# Editing an antibody Fv against an archaeal DUF424 protein

The target is a DUF424 domain-containing protein from Archaea.

Target sequence: MITMKVTNINGEILLAAADSELVGREFRSGRLHINVKPEFYGEMKVSDETFLSTMNICTIANLVGRHVIDLAIKANFIDPENVINIGDVPHAQMARMPE

Starting Fv, numbered sequentially along each chain: VH: EVQLQESGTELVKPGASVKISCKASGYNLNGYATHWVKQRPEQGLEWIGYIYPSVDLIKYNEKFKVKATLTADQSSSTAYMQLNSLTSEDSAVYFCKRPFDRRQSREYWGQGTTLTVSS VL: DIELTQSPSSLSASLGGKVTITCKASQDIGGFLGWYQHKPGKGPRLLIHYAENLVPGIPSRFRGSGSGRDYSFSISNLEGGDIATYYCLQDLEGETFGGGTKLEIK

This is the structural model for those sequences.
Amino acid sequence: MITMKVTNINGEILLAAADSELVGREFRSGRLHINVKPEFYGEMKVSDETFLSTMNICTIANLVGRHVIDLAIKANFIDPENVINIGDVPHAQMARMPE
Amino acid sequence: EVQLQESGTELVKPGASVKISCKASGYNLNGYATHWVKQRPEQGLEWIGYIYPSVDLIKYNEKFKVKATLTADQSSSTAYMQLNSLTSEDSAVYFCKRPFDRRQSREYWGQGTTLTVSS
Amino acid sequence: DIELTQSPSSLSASLGGKVTITCKASQDIGGFLGWYQHKPGKGPRLLIHYAENLVPGIPSRFRGSGSGRDYSFSISNLEGGDIATYYCLQDLEGETFGGGTKLEIK
């Protein structure tokens, strides 16, 4: 299950998406840290397809979790080399290239 | 250029099956969901389901789960919808579509396949 | 299942005028709503995605707004080319189309 929030600002679309079970939790590994805040990642649960469709339209995406990251890699939104692991929790960001 | 080309008009008998095609050109079929939509004058538009090959996803509207089977052939860049046990209620125009991508100016739809199930 | 109640089912308006169509969802859909234009003999055309975002190339006289369960779509400065049936669609969970609104211009 995916939890995500979409923020519209002046035509910019920011997507924050996380595996639902991670929302509200904090993860640390050495110097790396992430707090999966509900106010940033939202409360709306969506299907895998809805998440992927939103990845097609966003200008910036912030992604946390194995399920979300694996989908984004398979759909060619994220280069695996740009994934940061905080323990067992992968995190990545994507910025849309203008066309 | 992105283009979705569907099979042409189909006239079939009740009880038969039909396989409608949707050929994608100008993009990699595997990298997007292909959705199917049914159009009838009094029912408007109804979503049937999608297939998304690169992420191994197939989803059906429950109303169509027994009626429709979605497949894709990566080598021919073609998505298919098979409709089984046809009745007059299946007479409709059927569209395939690809989701909107910000890098492009629109959502792409096939031209529609008119299916007539003769009674 | 998420249902969409689209109103009205038909509209008649004058060239240069403005019309408004509403779409009410059976539950909060969080802005996951698009607006489509459908003309006979053509595939539907996406105008607005995620409640209020114009698809590139769509004129700004088309507008969408709303949140939660309640969404609106308007067309200003009506042109003859706007004669069509308009649909809302939710894509939060599967897809559901509204019942449609047939627009005529006199």
């Amino acid at each position: 299950m995916i939890t995500m929030k979409v923020t519209n600002i002046n035509g910019e679309i920011l997507l924050a998406a996380a595996d639902s079970e991670l929302v509200g939790r904090e993860f640390r590994s050495g110097r790396l840290h992430i707090n999966v805040k509900p106010e940033f990642y939202g409360e709306m649960k969506v299907s895998d397809e809805t998440f992927l469709s939103t990845m097609n339209i966003c200008t910036i995406a912030n992604l946390v979790g194995r399920h979300v990251i694996d989908l984004a890699i398979k759909a060619n939104f994220i280069d695996p080399e740009n994934v940061i692991n905080i323990g067992d929790v992968p995190h990545a960001q994507m910025a849309r290239m203008p066309e | 250029e992105v283009q979705l080309q569907e099979s042409g008009t189909e006239l079939v008998k009740p009880g038969a099956s039909v396989k409608i095609s949707c050929k994608a050109s100008g993009y990699n079929l595997n990298g997007y969901a292909t959705h199917w939509v049914k159009q009838r004058p009094e029912q408007g538009l109804e979503w049937i389901g999608y297939i998304y090959p690169s992420v191994d996803l197939i989803k059906y509207n429950e109303k169509f789960k027994v009626k429709a089977t979605l497949t894709a052939d990566q080598s021919s860049s073609t998505a298919y919808m098979q409709l089984n046990s046809l009745t007059s209620e299946d007479s409709a125009v059927y569209f395939c579509k690809r989701p909107f991508d910000r890098r492009q100016s629109r959502e792409y739809w096939g031209q529609g396949t008119t299916l007539t199930v003769s009674s | 299942d998420i249902e969409l109640t689209q109103s009205p089912s038909s509209l008649s308006a004058s060239l240069g005028g403005k019309v408004t169509i509403t779409c009410k969802a059976s539950q909060d859909i969080g802005g996951f709503l698009g607006w489509y234009q459908h003309k006979p003999g053509k595939g539907p055309r996406l105008l607005i995605h995620y409640a209020e975002n114009l698809v590139p190339g769509i004129p700004s006289r088309f507008r969408g707004s709303g949140s939660g369960r309640d969404y609106s779509f308007s067309i200003s400065n009506l042109e003859g080319g706007d004669i069509a049936t308009y649909y809302c669609l939710q894509d939060l969970e599967g897809e559901t189309f509204g019942g449609g609104t047939k627009l005529e211009i006199k």

All structures and changes in binding described here come from computation, not measurement.

## Heavy P99L + light E52T + light N53I

Heavy Pro99 in CDR-H3 has no stable contact with the target. In CDR-L2, light Glu52 grazes target Asn8 and light Asn53 hydrogen-bonds to it. With all three replaced, computed binding goes up, and this variant becomes the parent for further edits.

Light Ile53 packs against target Asn8 and Ile13, light Thr52 makes no lasting contact, and heavy Leu99 brushes target Glu49 and Ser53. Heavy Ala33 gains packing on target Glu49, while heavy Arg102 loses a hydrogen bond to target Gly11. The hydrophobic pairing of isoleucines may help, but no edit can be credited alone.

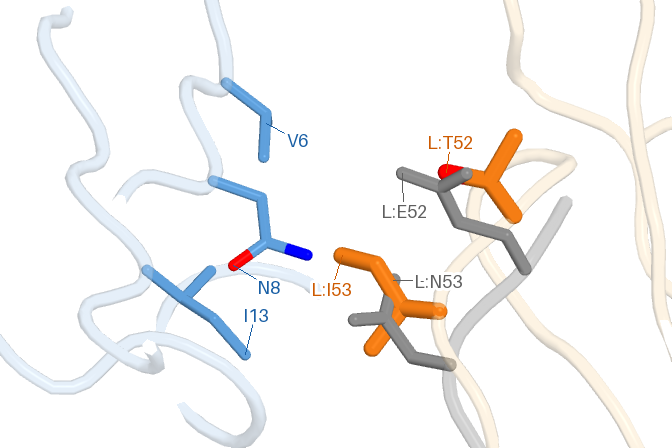
Light N53I and E52T, with old side chains gray, new ones orange, and target Val6, Asn8 and Ile13 blue. Here and below, any dashes link polar atoms that lie close in one sampled model; the text counts only contacts that most of the models share.

## Heavy F100Y

Heavy Phe100 in CDR-H3 rests against target Ile57, and the edit adds a hydroxyl to its ring. Computed binding is about the same, so the parent stays. Tyrosine keeps that contact, suggesting that the shared ring does the work.

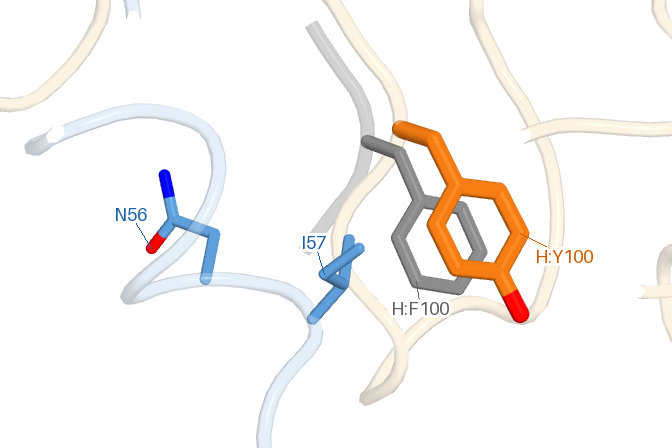
Heavy F100Y beside target Asn56 and Ile57.

## Heavy G31F

Heavy Gly31 in CDR-H1 has no side chain and no consistent target contact. With phenylalanine here, the variant is predicted to bind more tightly and becomes the parent.

The ring lies against target Ala75 and Asn76. Heavy Val55 also gains contact with target Leu71, although heavy Asp56 loses its salt bridge to target Lys74. The likely benefit is burial of a surface that glycine cannot reach.

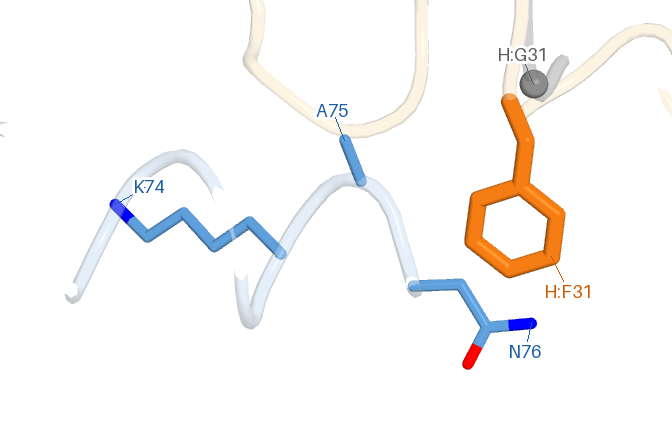
Heavy G31F with target Lys74, Ala75 and Asn76.

## Heavy F31A + heavy Y32R + light E93Y

Heavy Phe31 covers target Ala75 and Asn76, its neighbour heavy Tyr32 grazes target Asn56, and light Glu93 in CDR-L3 brushes target Ser47 and Thr50. Computed binding goes down sharply, and the edits are dropped.

Heavy Ala31 loses the ring's contacts, and heavy Arg32 only skims target Asn56. Light Tyr93 packs against target Lys45 and Val46 and hydrogen-bonds to the lysine's backbone. Removing heavy Phe31 probably contributes to the loss, though the other edits may share the cost.

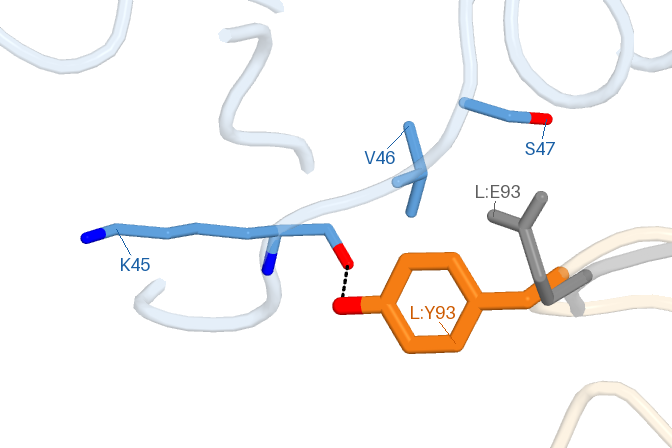
Light E93Y with target Lys45, Val46 and Ser47.

## Light E93T

Light Glu93, in glancing contact with target Ser47 and Thr50, now changes alone. The variant is inferior by the score and is set aside. Threonine brushes only target Thr50, and light Phe32 gains packing on target Met44. Glutamate's length or charge may matter, but the contacts offer no clear explanation.

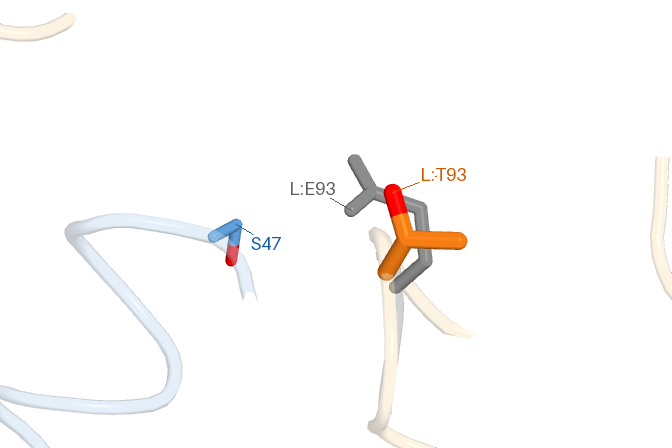
Light E93T near target Ser47.

## Heavy Y52I

Heavy Tyr52 in CDR-H2 sits against Leu52 in a target helix. The isoleucine variant is predicted to bind far more weakly, so tyrosine stays.

Isoleucine contacts target Glu49 instead. Heavy Val55 also loses target Leu52, and heavy Asp101 loses both its packing on target Asn56 and its salt bridge to target Arg96. The broad ring seems to organize a hydrophobic cluster that a shorter, branched side chain cannot maintain.

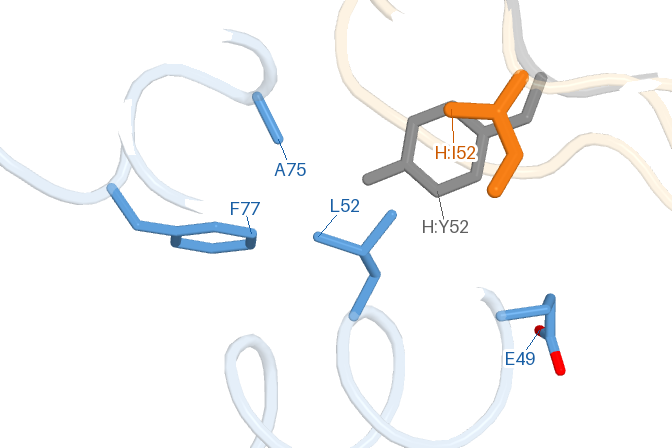
Heavy Y52I among target Glu49, Leu52, Ala75 and Phe77.

## Heavy L99D

Heavy Leu99 only skims target Glu49 and Ser53, and aspartate brings a negative charge to this spot. Computed binding goes up, making this variant the parent.

Heavy Asp99 lies near target Glu49, normally an unfavorable pairing of like charges. Elsewhere, hydrogen bonds form from heavy Ser54 to the backbone of target Lys74 and from heavy Gln104 to target Glu99. The benefit may come indirectly from how the loops settle, since the local contacts do not account for it.

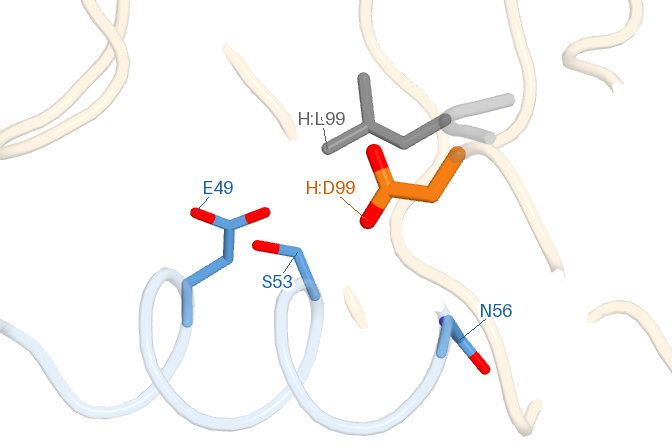
Heavy L99D with target Glu49, Ser53 and Asn56.

## Heavy R103Y

Heavy Arg103 in CDR-H3 packs against target Arg96, despite their like charges, and against target Glu99, with which it shares a backbone hydrogen bond. Tyrosine is inferior by the score and is not kept.

The new ring merely grazes target Arg96. Heavy Asp101 loses its salt bridge and packing, and heavy Arg102 loses its backbone bond to target Asn56, although heavy Phe100 and Arg102 find other contacts. Disturbing the loop apparently costs more than relieving the repulsion saves.

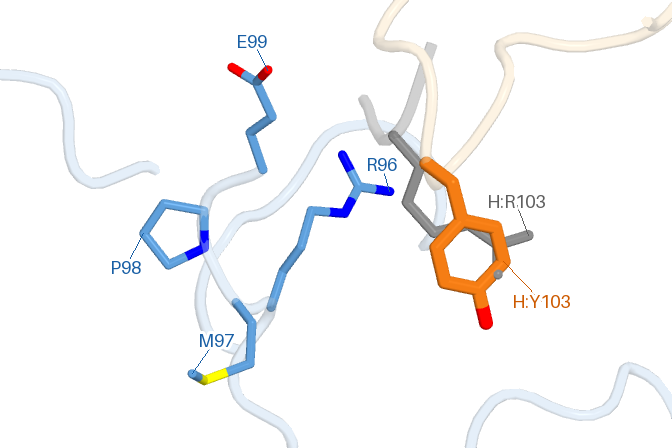
Heavy R103Y alongside target Arg96, Met97, Pro98 and Glu99.

## Heavy N30A

Heavy Asn30 in CDR-H1 has no regular partner on the target. Trimming it to alanine leaves computed binding essentially level, and the parent is retained. Alanine makes no contact either. The bond from heavy Ser54 to target Lys74 disappears, which suggests it is worth little by itself.

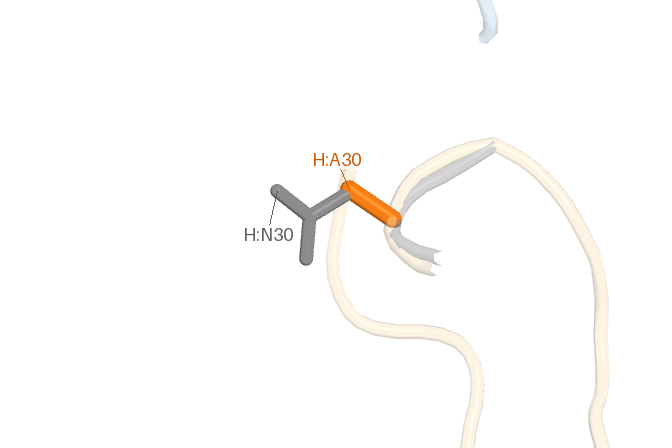
Heavy N30A, with no target residue close enough to draw.

## Heavy N30A + heavy F100Y + light T52S

Of these three residues, only heavy Phe100 steadily touches the target, at Ile57. The variant is predicted to bind about as tightly as the parent, which stays. Heavy Tyr100 preserves the packing, while heavy Ala30 and light Ser52 remain unengaged. The edits are probably tolerated because they leave the contact surface much as it was.

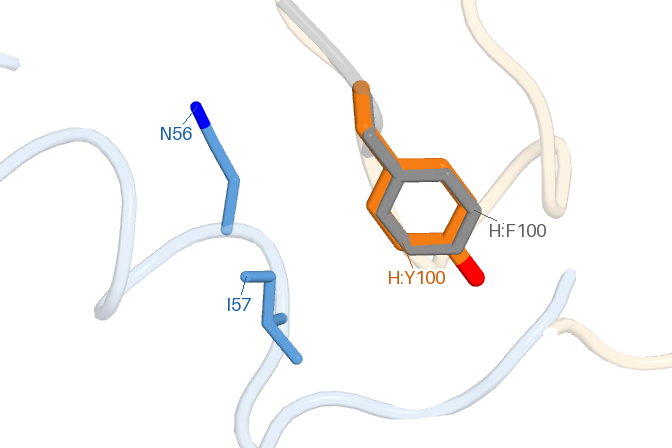
Heavy F100Y in the combined variant, with target Asn56 and Ile57.

## Heavy F100Y on the current parent

Heavy Phe100, still against target Ile57, changes alone in a parent that now carries heavy Phe31 and Asp99. The two designs are roughly equal by the score, and phenylalanine remains. Tyrosine again holds target Ile57, so the hydroxyl appears neutral here too. Heavy Asp101 loses its packing on target Asn56 without evident cost.

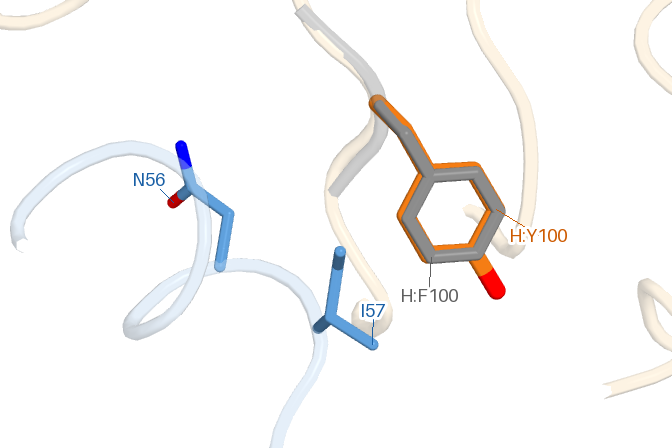
Heavy F100Y next to target Asn56 and Ile57.

## Heavy H35Y + heavy Q104G + light E93S

Heavy His35 in CDR-H1 hydrogen-bonds to target Glu49, heavy Gln104 in CDR-H3 bonds to and packs against target Glu99, and light Glu93 grazes target Ser47 and Thr50. This variant is predicted to bind more weakly and is discarded.

Heavy Tyr35 bonds to and packs against target Glu49, heavy Asp99 gains a bond to target Ser53, and light Ser93 has no stable contact. Heavy Gly104 takes over the backbone bond to target Asn56 from heavy Arg102, while heavy Asp101 loses its salt bridge. Flexible glycine may let CDR-H3 rearrange, but replacing light Glu93 could also contribute.

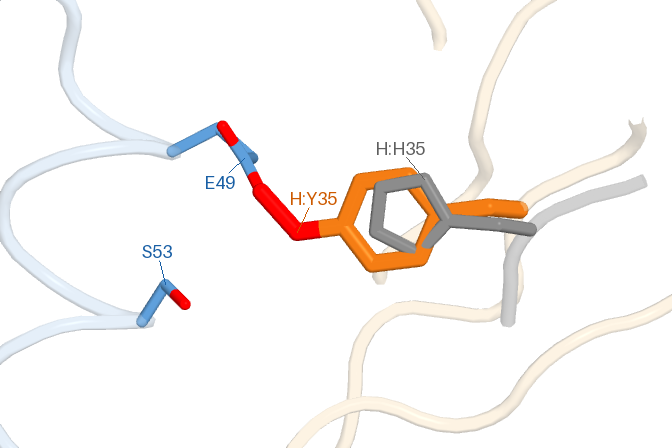
Heavy H35Y with target Glu49 and Ser53.

## Light E95Q

Light Glu95 in CDR-L3 makes no sustained target contact, and glutamine removes its charge while keeping its size. Computed binding hardly moves, so the parent stands. Glutamine is likewise unengaged. Heavy Gln104 loses its hydrogen bond to target Glu99, implying that this bond is individually dispensable.

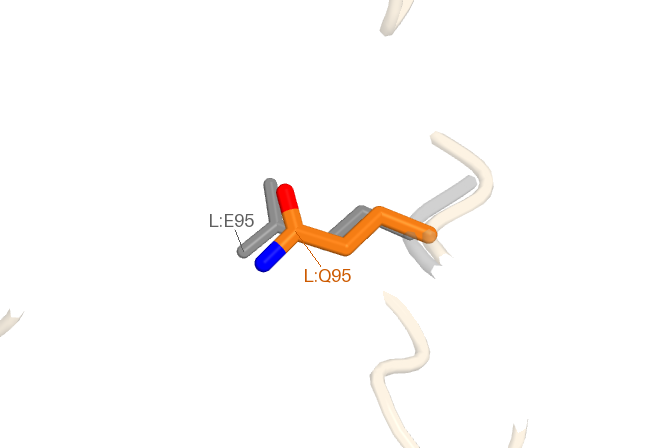
Light E95Q, with no target residue within drawing range.

## Heavy Y32F + heavy S54K + light I53T

Heavy Tyr32 brushes target Asn56 and Arg96, heavy Ser54 in CDR-H2 bonds to the backbone of target Lys74, and light Ile53 rests on target Ile13. The combination is far inferior by the score and is not carried forward.

Heavy Phe32 packs against target Asn56, heavy Lys54 lies against target Lys74, and light Thr53 trades hydrophobic packing for a hydrogen bond to target Asn8. Heavy Asp56 regains its salt bridge, but heavy Arg103 loses its packing on target Arg96 and its backbone bond to target Glu99. The adjacent lysines and the lost packing are plausible causes that this variant cannot separate.

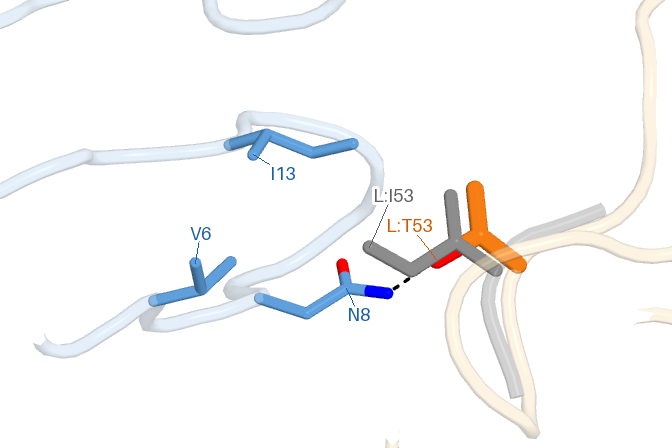
Light I53T facing target Val6, Asn8 and Ile13.

## Heavy F31S

Heavy Phe31, which covers target Ala75 and Asn76, becomes a small polar serine. Computed binding goes down, and phenylalanine is kept. Serine finds no stable contact, and hydrogen bonds from heavy Ser54, Arg103 and Gln104 to the target vanish. Together with G31F, this supports the idea that the position needs enough bulk to reach the target.

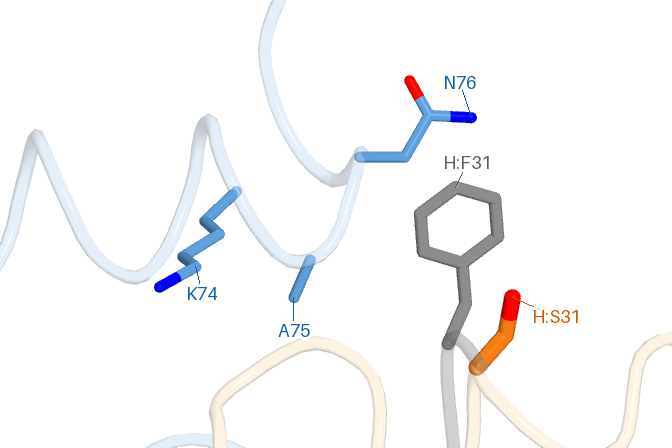
Heavy F31S near target Lys74, Ala75 and Asn76.

## Heavy S54W + heavy D101L + heavy R102F

Heavy Ser54 bonds to the backbone of target Lys74. Heavy Asp101 touches target Asn56 and pairs with target Arg96, while heavy Arg102 shares a backbone bond with target Asn56 and lies across target Ile57 and Thr59. With all three made hydrophobic, the variant is predicted to bind much more weakly, and the parent stays.

The variant cannot be placed reliably on the target, so its contacts are unknown. Leucine cannot form the salt bridge, which may be part of the reason.

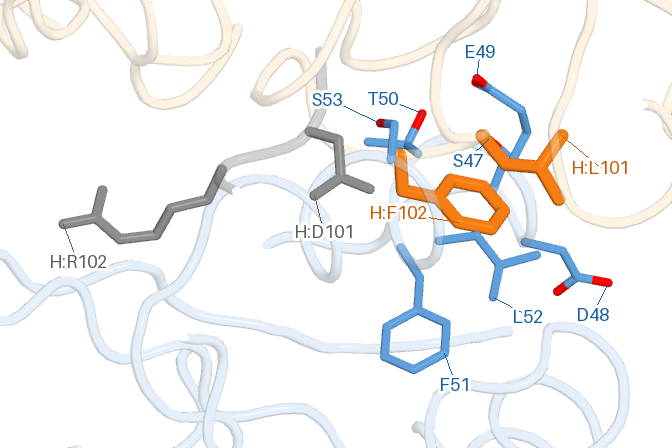
Heavy R102F and D101L, with the variant overlaid on the parent's pose and target Ser47 through Ser53 drawn.

## Heavy F100M

The ring of heavy Phe100, seated on target Ile57, gives way to flexible methionine. Computed binding goes down steeply, and the edit is rejected.

Methionine still touches target Ile57, and its backbone hydrogen-bonds to target Asn56. However, heavy Asp101 loses its packing on target Asn56, and heavy Arg103 loses its packing on target Arg96 and its backbone bond to target Glu99. Since tyrosine is tolerated, a rigid aromatic ring probably supports the loop in a way that hydrophobicity alone does not.

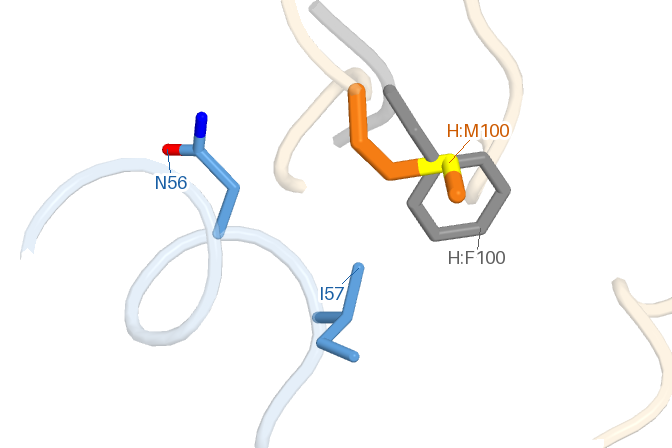
Heavy F100M beside target Asn56 and Ile57.

## Heavy R102W

Heavy Arg102 stretches over target Ile57 and Thr59 while its backbone bonds to that of target Asn56. The tryptophan variant is predicted to bind more weakly, leaving the parent in place.

The backbone bond survives, but the ring packs against target Asn56 and Arg96 instead. Heavy Asp101 loses its contacts with both, and heavy Arg103 loses its packing on target Arg96. Tryptophan appears to gain contacts at its neighbours' expense.

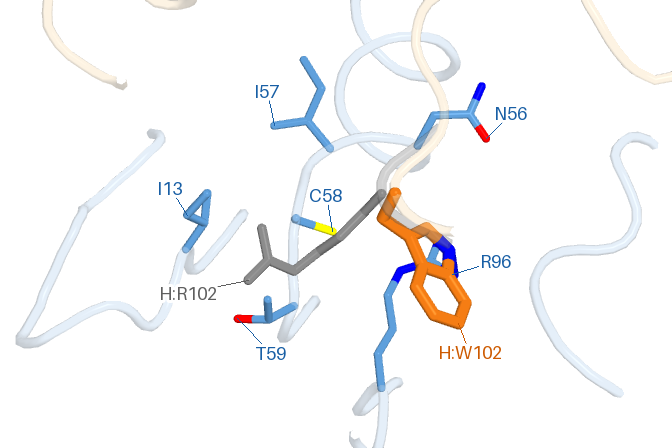
Heavy R102W among target Ile13, Asn56, Ile57, Cys58, Thr59 and Arg96.

## Heavy G31F + heavy P99D + light E52T + light N53I

The best design overall is the parent established by heavy L99D. It is predicted to bind far more tightly than the starting Fv, and its interface is modelled with confidence.

Final sequence: VH: EVQLQESGTELVKPGASVKISCKASGYNLNFYATHWVKQRPEQGLEWIGYIYPSVDLIKYNEKFKVKATLTADQSSSTAYMQLNSLTSEDSAVYFCKRDFDRRQSREYWGQGTTLTVSS VL: DIELTQSPSSLSASLGGKVTITCKASQDIGGFLGWYQHKPGKGPRLLIHYATILVPGIPSRFRGSGSGRDYSFSISNLEGGDIATYYCLQDLEGETFGGGTKLEIK

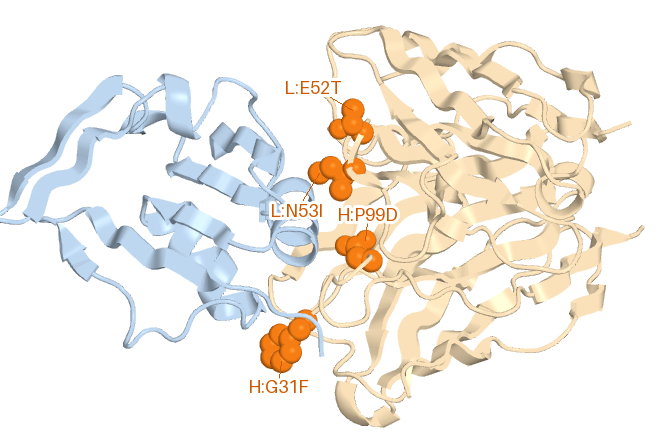
The whole final complex, with the target pale blue, the binder pale orange, and side chains that differ from the start as orange spheres.

## What this target wants from a binder

The predictions favor aromatic rings at three heavy positions: Phe31 on target Ala75 and Asn76, Tyr52 on target Leu52, and Phe100 or Tyr100 on target Ile57. Around them, heavy Val55 packs against target Leu52, Leu71 and Lys74, heavy His35 and Tyr50 meet target Glu49, and light Phe32 and Leu92 cover the region of target Val46 and Thr50. Hydrophobic light Ile53 seems to suit target Ile13, though it is never tested alone.

In CDR-H3, the predictions favor charged side chains: heavy Asp99 over leucine, and heavy Arg102 and Arg103 over the aromatics tried. The salt bridge from heavy Asp101 to target Arg96 looks worth preserving, since its loss repeatedly accompanies weaker computed binding. Light Glu93 is also preferred, for unclear reasons, whereas heavy 30, light 52 and light 95 tolerate the modest edits tried.

By these predictions, avoid small residues at heavy 31, aliphatic replacements for the rings at heavy 52 and 100, and edits that add contacts while displacing those of CDR-H3. A nearby like charge is not in itself a reason to replace a residue.